Substitutions in a minibinder against a bacterial thioredoxin domain-containing protein

The starting design is a 63-residue minibinder that lays its fourth strand, the following loop and a helix against the target, a bacterial thioredoxin domain-containing protein. All structures and outcomes here are model predictions, and none is an experimental result.

Target sequence: MACKQSESDTRGGFSPPIGKHMQMVQFELTSLTDNVVLDSKKLEGQVLLVTFFATWCPPCIQEIPTLIALQDFYKEKAFSVVAFSVDEGDPAALYKLIEKYGINYPVLLADLEIARGFGGVSGIPVTFLVNRKGEIVKKYLGYVEHDVLEEEIKQMIPAG

Starting design: MKLKYIERRGKYTFYLLEFEKFYLFYFRDENGELLGELYFPKRLFNEDGYIDYVDFFDEELRR

This is the structural model for those sequences.
């Protein structure tokens, strides 16, 4: 049964404060989606929706359709989803997941350095919004509804 | 799977379960409805980070 949103003001998701302006960590990692190296410098100037997940994390899996839809809808804009897996060992489960859902965004393997670069990632799912200047401006803990993410991204994308 | 603790926080209850490769933290309202859940991979586990998240949820749920 899906997690129920309470009557409290949690419809905007559980978003703790982000400290001062924190720059997204730089990386150069192979994406399992297409087996092509992704250099974070190629992401400069884009709004990024960064998520940390694992194949064994049910609420993480629940977010995948939203991420696919956002990637597809904004594919001609300055926007990208970037997913960091915290799965260990053989990536077979990740490849199966990518194929099963038709994941259309980069899927990268995270290590402790990547997690630290986002201010520390202890629990998943966790989602970060990165503005076009490369600054982490928002963080959500746990499952986040589609319309919450879409509203934030829409406000960050240049008017076209 | 081990139950690590159950802690009542006013009208909410926090649960922590330990699995082989992760901890599961979840919380329910007074009616037993699941309000949220987070998975903490042991290889990324940092006790201070976990406590910060629990404290954040405790504050949010009391507002």
């Amino acid at each position: 049964m899906a997690c129920k949103q309470s009557e409290s003001d949690t419809r905007g998701g559980f978003s703790p404060p982000i400290g001062k302006h924190m720059q997204m960590v730089q990386f150069e990692l192979t994406s399992l989606t297409d087996n092509v190296v992704l250099d974070s410098k190629k992401l400069e100037g884009q709004v990024l929706l960064v998520t940390f997940f694992a194949t064994w994390c049910p609420p993480c899996i629940q977010e995948i359709p939203t991420l696919i839809a956002l990637q597809d809808f904004y594919k001609e804009k300055a926007f990208s989803v970037v997913a960091f897996s915290v799965d260990e060992g053989d990536p077979a489960a990740l490849y199966k997941l990518i194929e099963k859902y038709g994941i259309n965004y980069p899927v990268l393997l995270a290590d402790l350095e990547i997690a630290r670069g986002f201010g520390g990632v202890s629990g998943i799912p966790v989602t970060f919004l990165v503005n076009r200047k490369g600054e982490i401006v928002k963080k959500y803990l746990g499952y986040v509804e589609h319309d919450v993410l879409e509203e934030e991204i829409k406000q960050m994308i240049p008017a076209g | 799977m081990k139950l690590k603790y159950i802690e009542r926080r006013g009208k909410y209850t926090f649960y922590l379960l330990e699995f082989e490769k992760f901890y599961l933290f979840y919380f329910r309202d007074e009616n037993g409805e699941l309000l949220g859940e987070l998975y903490f991979p042991k290889r990324l586990f940092n006790e201070d980070g976990y406590i910060d998240y629990v404290d954040f949820f405790d504050e949010e749920l009391r507002r």

On the binder's fourth strand, Y39 lies against target W56, C57, P58 and P59 and forms a backbone-to-backbone hydrogen bond with target I124. Binder F40 covers target S122 and G123, and binder P41 meets target W56. The binder's loop reaches target V86, E88 and L112, while its helix lies along target F14 and L141. Each mutant is made from the baseline, the best design so far, and compared with it.

Does Y53A, in the binder's helix, strengthen, weaken or preserve binding?

Prediction: Preserves it. The tyrosine hydrogen-bonds to target K139 and rests on target L141, whereas alanine only grazes L141. The binder also settles differently, giving up contacts with target F14, L112 and I124. These losses do not explain the level result, and the baseline stays.

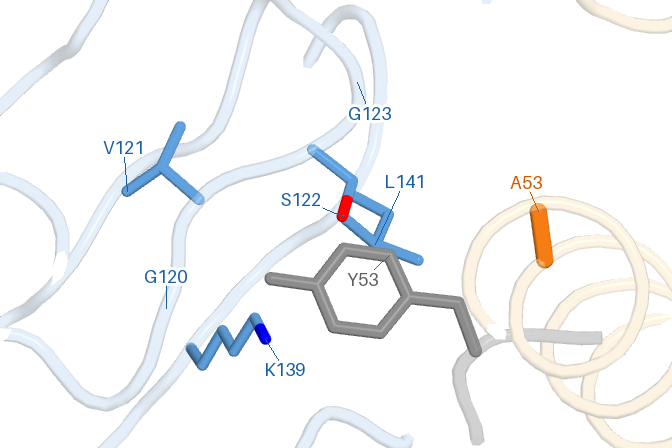
Y53A near target K139 and L141, with the old side chain in gray, the new one in orange and target residues in blue. Throughout, dashed lines are the polar contacts of just the one model drawn; the description keeps to bonds found in a majority of the models.

Does Y50I, also in the helix, help, hurt or make no difference?

Prediction: It makes little difference. The tyrosine only brushes target S122, and isoleucine makes no lasting contact, so there is probably little to lose. Binder F45 gains contact with S122, and binder Y53 switches its hydrogen bond from target K139 to S122. The baseline is unchanged.

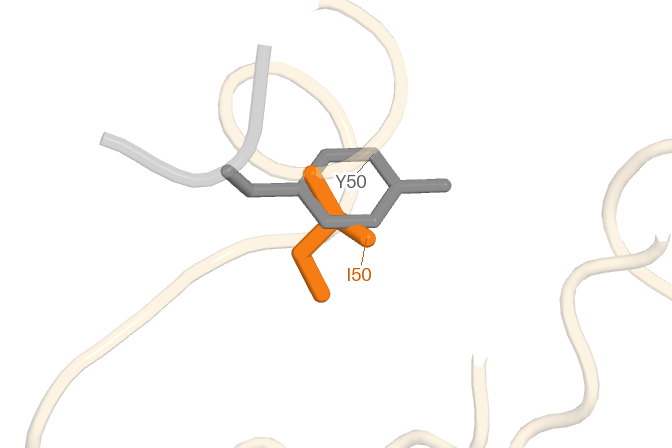
Y50I, with no target residue close enough to draw.

True or false: L35I, on the fourth strand, would boost affinity.

Prediction: False; affinity stays about level. Leucine skims target C3, K4 and F14, and isoleucine skims only F14. Exchanging similar hydrophobic side chains at the fringe seems to matter little, and leucine stays.

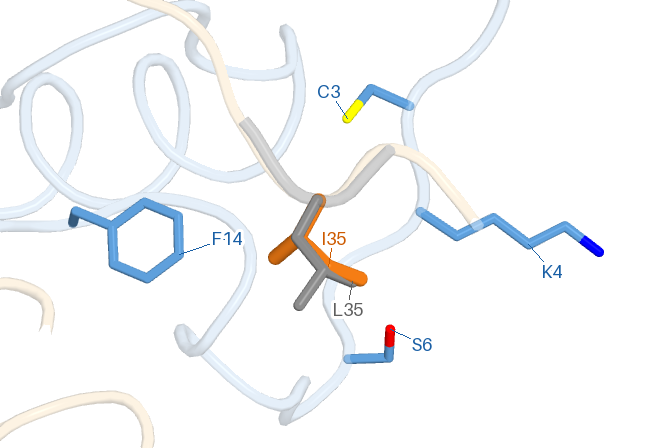
L35I with target C3, K4, S6 and F14.

Is F56S, in the helix, likely to strengthen, weaken or preserve binding?

Prediction: Weakens it greatly. The phenylalanine nestles against target F14, S15, P16 and L141, and with serine no reliable bound arrangement emerges. A small polar side chain presumably cannot cover this largely nonpolar patch, so F56 is kept.

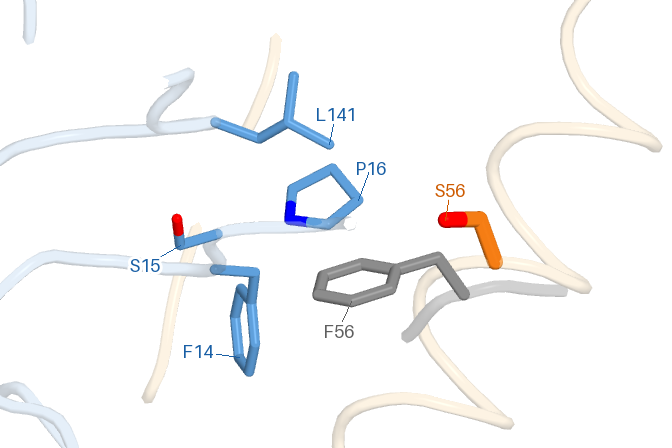
F56S with target F14, S15, P16 and L141.

How does R43F, in the binder's loop, rate: helpful, harmful or neutral?

Prediction: Helpful. Arginine hydrogen-bonds to the backbone of target V86 and leans on target E88. Phenylalanine gives up that bond but lies against V86, E88 and target L112. Binder L44 moves from L112 to target V121 and gains a backbone hydrogen bond to target S122, while binder Y53 loses its bond to target K139. The ring probably suits the exposed valine and leucine better than a charged group does. This mutant becomes the baseline.

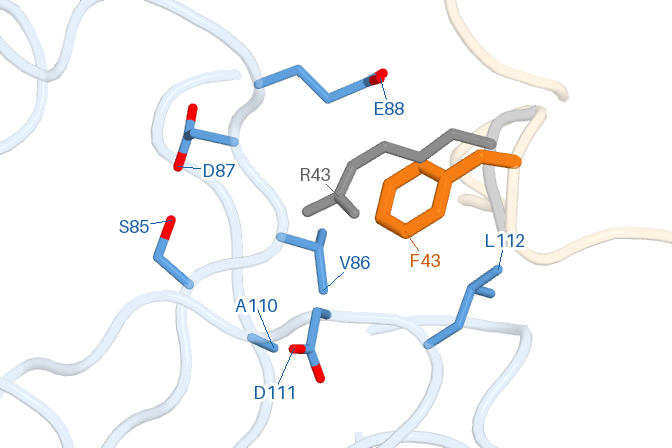
R43F with target V86, E88 and L112 and their neighbors.

True or false: F40R, on the fourth strand, would raise affinity.

Prediction: False; affinity goes down. Phenylalanine covers target S122 and G123, but arginine reaches only S122, and the binder shifts. Binder L38 leaves target I124, binder F43 leaves target L112, and binder L44 loses its bond to S122, although binder Y53 gains one. A flat ring likely fits this stretch better than a flexible, charged chain. F40 stays.

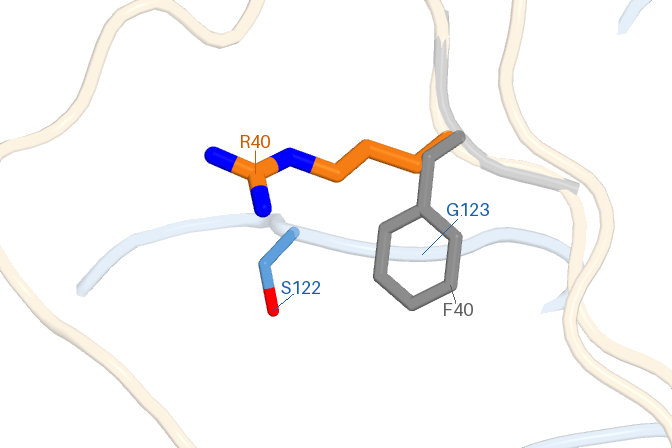
F40R with target S122 and G123.

Would Y39E, on the same strand, strengthen, weaken or preserve binding?

Prediction: Weakens it sharply. Glutamate keeps the backbone pairing with target I124 and still meets target W56 and P59, but loses the tyrosine's contacts with target C57 and P58. Backbone pairing alone appears insufficient: this nonpolar surface probably needs a broad ring and accommodates a charge poorly. Y39 is retained.

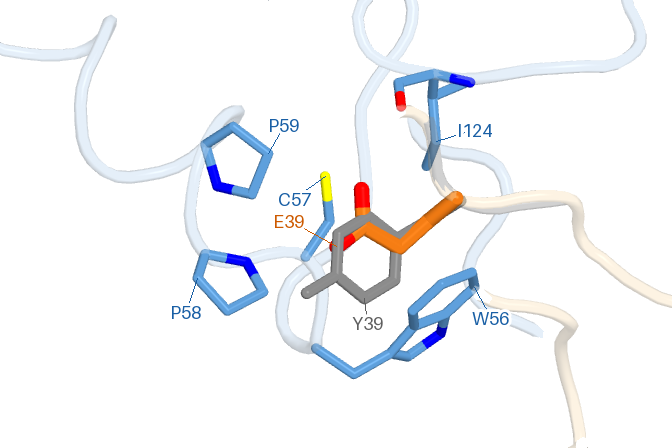
Y39E with target W56, C57, P58, P59 and I124.

Is K4R, on the binder's first strand, helpful, harmful or neutral?

Prediction: Neutral. Neither side chain keeps in touch with the target, and both are positively charged, which fits the lack of change. The baseline keeps its lysine.

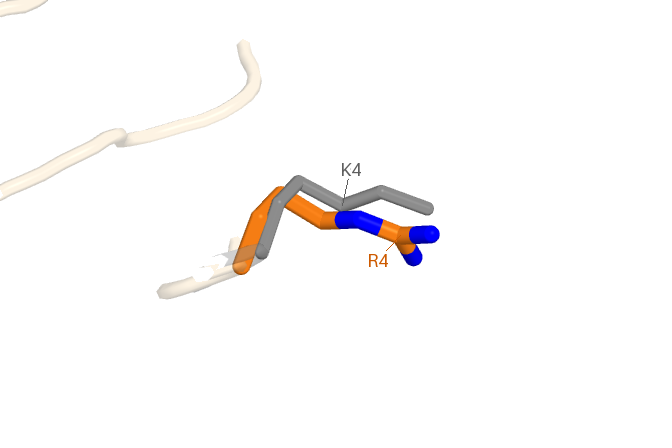
Binder K4R, with no target residue near enough to show.

True or false: Y26F, on the third strand, would boost affinity.

Prediction: False; affinity holds roughly steady. Neither ring engages the target, and removing the hydroxyl has little apparent cost, even though binder L38 loses contact with target I124. Y26 stays.

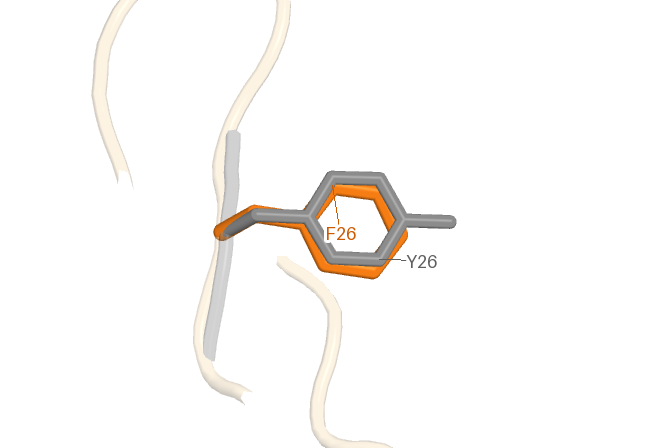
Y26F, with no target residue within drawing range.

Does L24H, also on the third strand, strengthen, weaken or preserve binding?

Prediction: Strengthens it. Neither leucine nor histidine makes a lasting contact with the target, so the contacts do not explain the gain. An effect on the binder's own fold is possible but unproven. The baseline now carries both R43F and L24H.

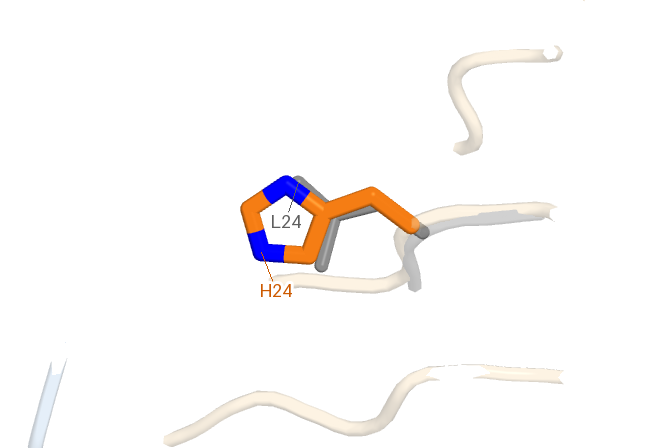
L24H, with no target residue close enough to appear.

Does P41G, on the fourth strand, help, hurt or make no difference?

Prediction: It hurts badly. Proline sits against target W56 and V86, while glycine only grazes W56 and target S122. Binder F43 loses V86, and binder L44 loses target V121 and its bond to S122; binder Y53 picks up a bond to S122. Proline probably supplies both a nonpolar surface and the rigidity to position the loop, so it stays.

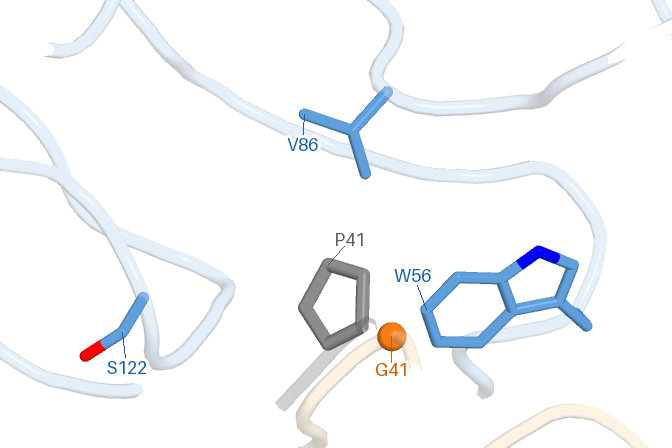
P41G with target W56, V86 and S122.

True or false: F40A, on that same strand, would raise affinity.

Prediction: False; affinity falls. Alanine only brushes target W56 and S122, where the ring covers S122 and target G123. Binder Y53 gains hydrogen bonds to S122 and the G123 backbone, but binder L44 loses its bond to S122. Arginine and alanine both give up the G123 packing and the L44 bond, suggesting that the ring supports this whole region. F40 is kept.

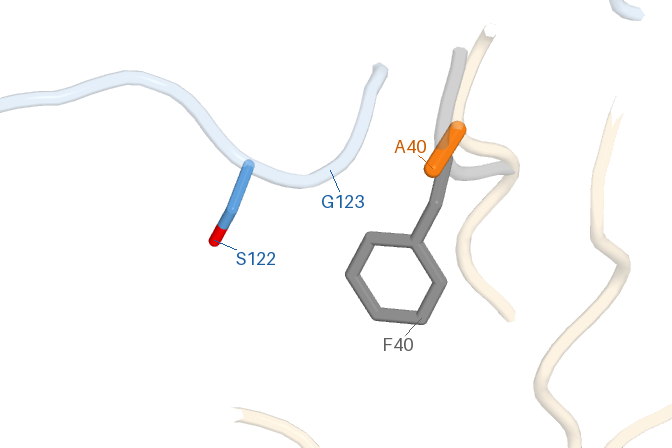
F40A with target S122 and G123.

Is F57M, in the helix, likely to strengthen, weaken or preserve binding?

Prediction: Weakens it greatly. Phenylalanine spans target F14 and L141, whereas methionine holds only F14, and binder L44 again loses its bond to target S122. Methionine is hydrophobic too, so the ring's breadth and stiffness probably matter. The baseline keeps F57.

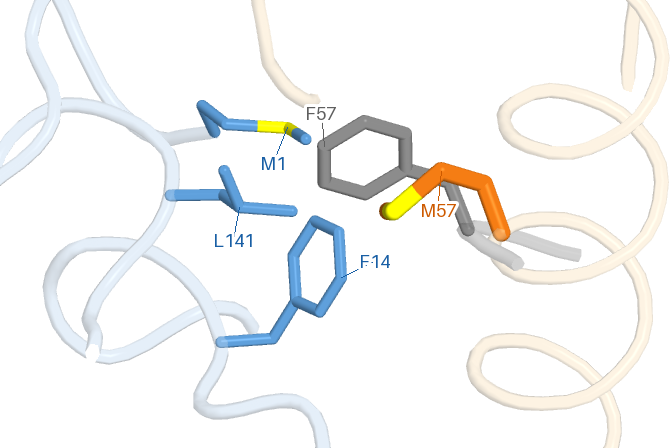
F57M with target M1, F14 and L141.

How does L44H, in the loop, rate: helpful, harmful or neutral?

Prediction: Very harmful. Leucine fits against target V86 and V121, with its backbone bonded to target S122. Histidine loses that bond and only skims V121, S122 and target L112, while binder Y53 gains a bond to S122. A polar ring seems poorly matched to this greasy spot, and L44 remains.

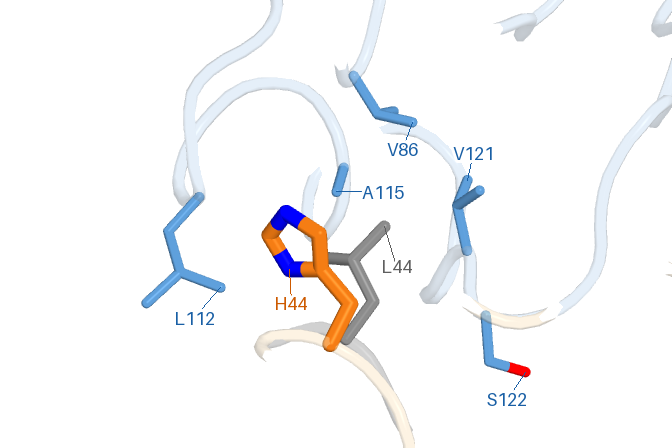
L44H with target V86, L112, A115, V121 and S122.

True or false: E33D, on the fourth strand, would boost affinity.

Prediction: False; affinity barely changes. Binder E33 forms a salt bridge with target K4 in the starting design, but has no persistent target contact in this baseline. Aspartate keeps the charge and has none either, so the baseline stands.

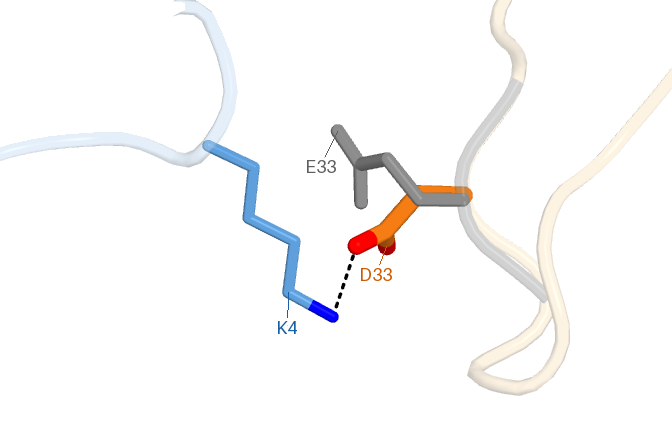
E33D with target K4.

Would F22Y, on the third strand, strengthen, weaken or preserve binding?

Prediction: Preserves it. Both rings rest against target W56, and the added hydroxyl finds no new partner on the target. The shared aromatic ring probably does the work, and F22 stays.

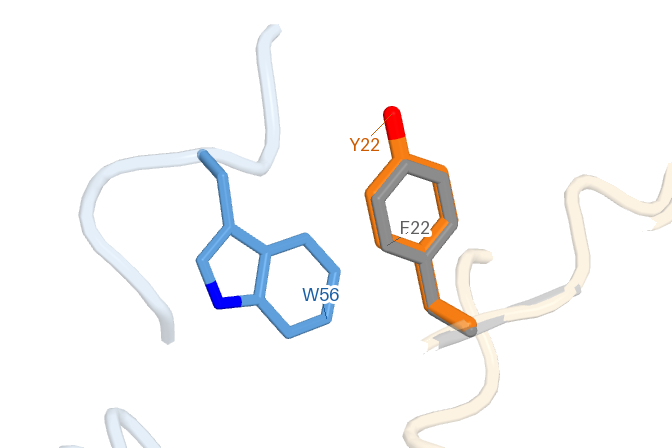
F22Y with target W56.

Is L34Q, on the fourth strand, helpful, harmful or neutral?

Prediction: Neutral. Neither leucine nor the more polar glutamine holds a contact with the target, which likely explains the tolerance. The substitution is not carried forward.

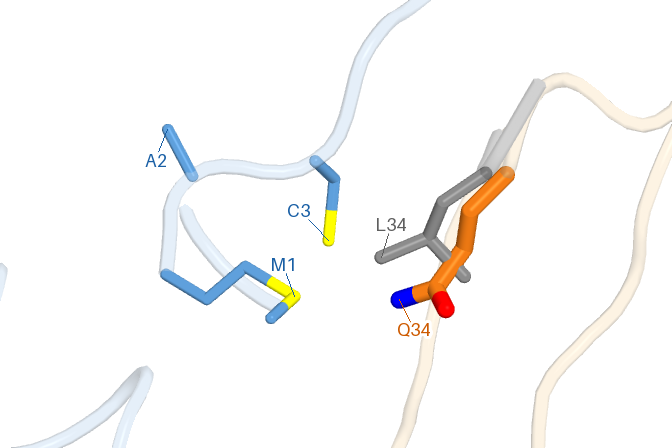
L34Q with target M1, A2 and C3.

True or false: L44A, in the loop, would raise affinity.

Prediction: False; affinity drops, though less than with histidine. Alanine only grazes target V121 and S122, losing leucine's contact with target V86 and the backbone bond to S122. Together, these mutants suggest that the site needs nonpolar bulk, and that underfilling it costs less than inserting a polar ring. L44 is kept.

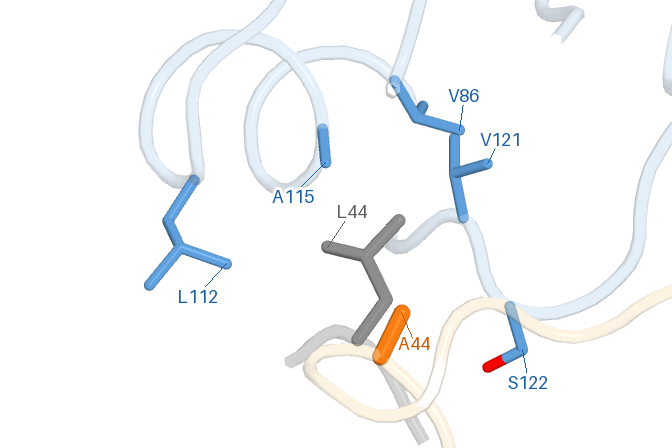
L44A with target V86, L112, A115, V121 and S122.

The best design overall carries R43F and L24H. It is predicted to bind far better than the starting design, with a confidently modelled interface.

Final design: MKLKYIERRGKYTFYLLEFEKFYHFYFRDENGELLGELYFPKFLFNEDGYIDYVDFFDEELRR

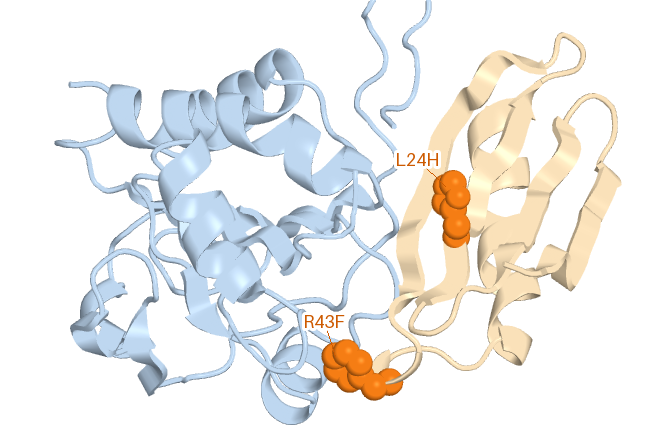
The final complex, with the target in pale blue, the binder in pale orange and the substituted side chains, H24 and F43, as orange spheres.

What does this target want from a binder? The predictions favor well-fitted nonpolar side chains along the strand, loop and helix. On the binder's strand, that means aromatic Y39 over target W56 through P59, with its backbone paired to target I124, a ring at position 40 over target S122 and G123, and a rigid proline at 41 against target W56 and V86. In the binder's loop, they favor phenylalanine over arginine at 43, beside target V86 and L112, and leucine at 44 against target V86 and V121. In the helix, they favor phenylalanines at 56 and 57 over target F14 and L141. Histidine at binder position 24 is also favored, for reasons the contacts do not reveal.

The predictions argue against charge at binder positions 39 and 40, polar replacements at 44 and 56, tiny side chains at 40, 41 and 44, and methionine at 57. New hydrogen bonds from binder Y53 do not make up for lost packing. Binder positions 4, 22, 26, 33, 34, 35, 50 and 53 tolerate the substitutions tried, with no predicted gain.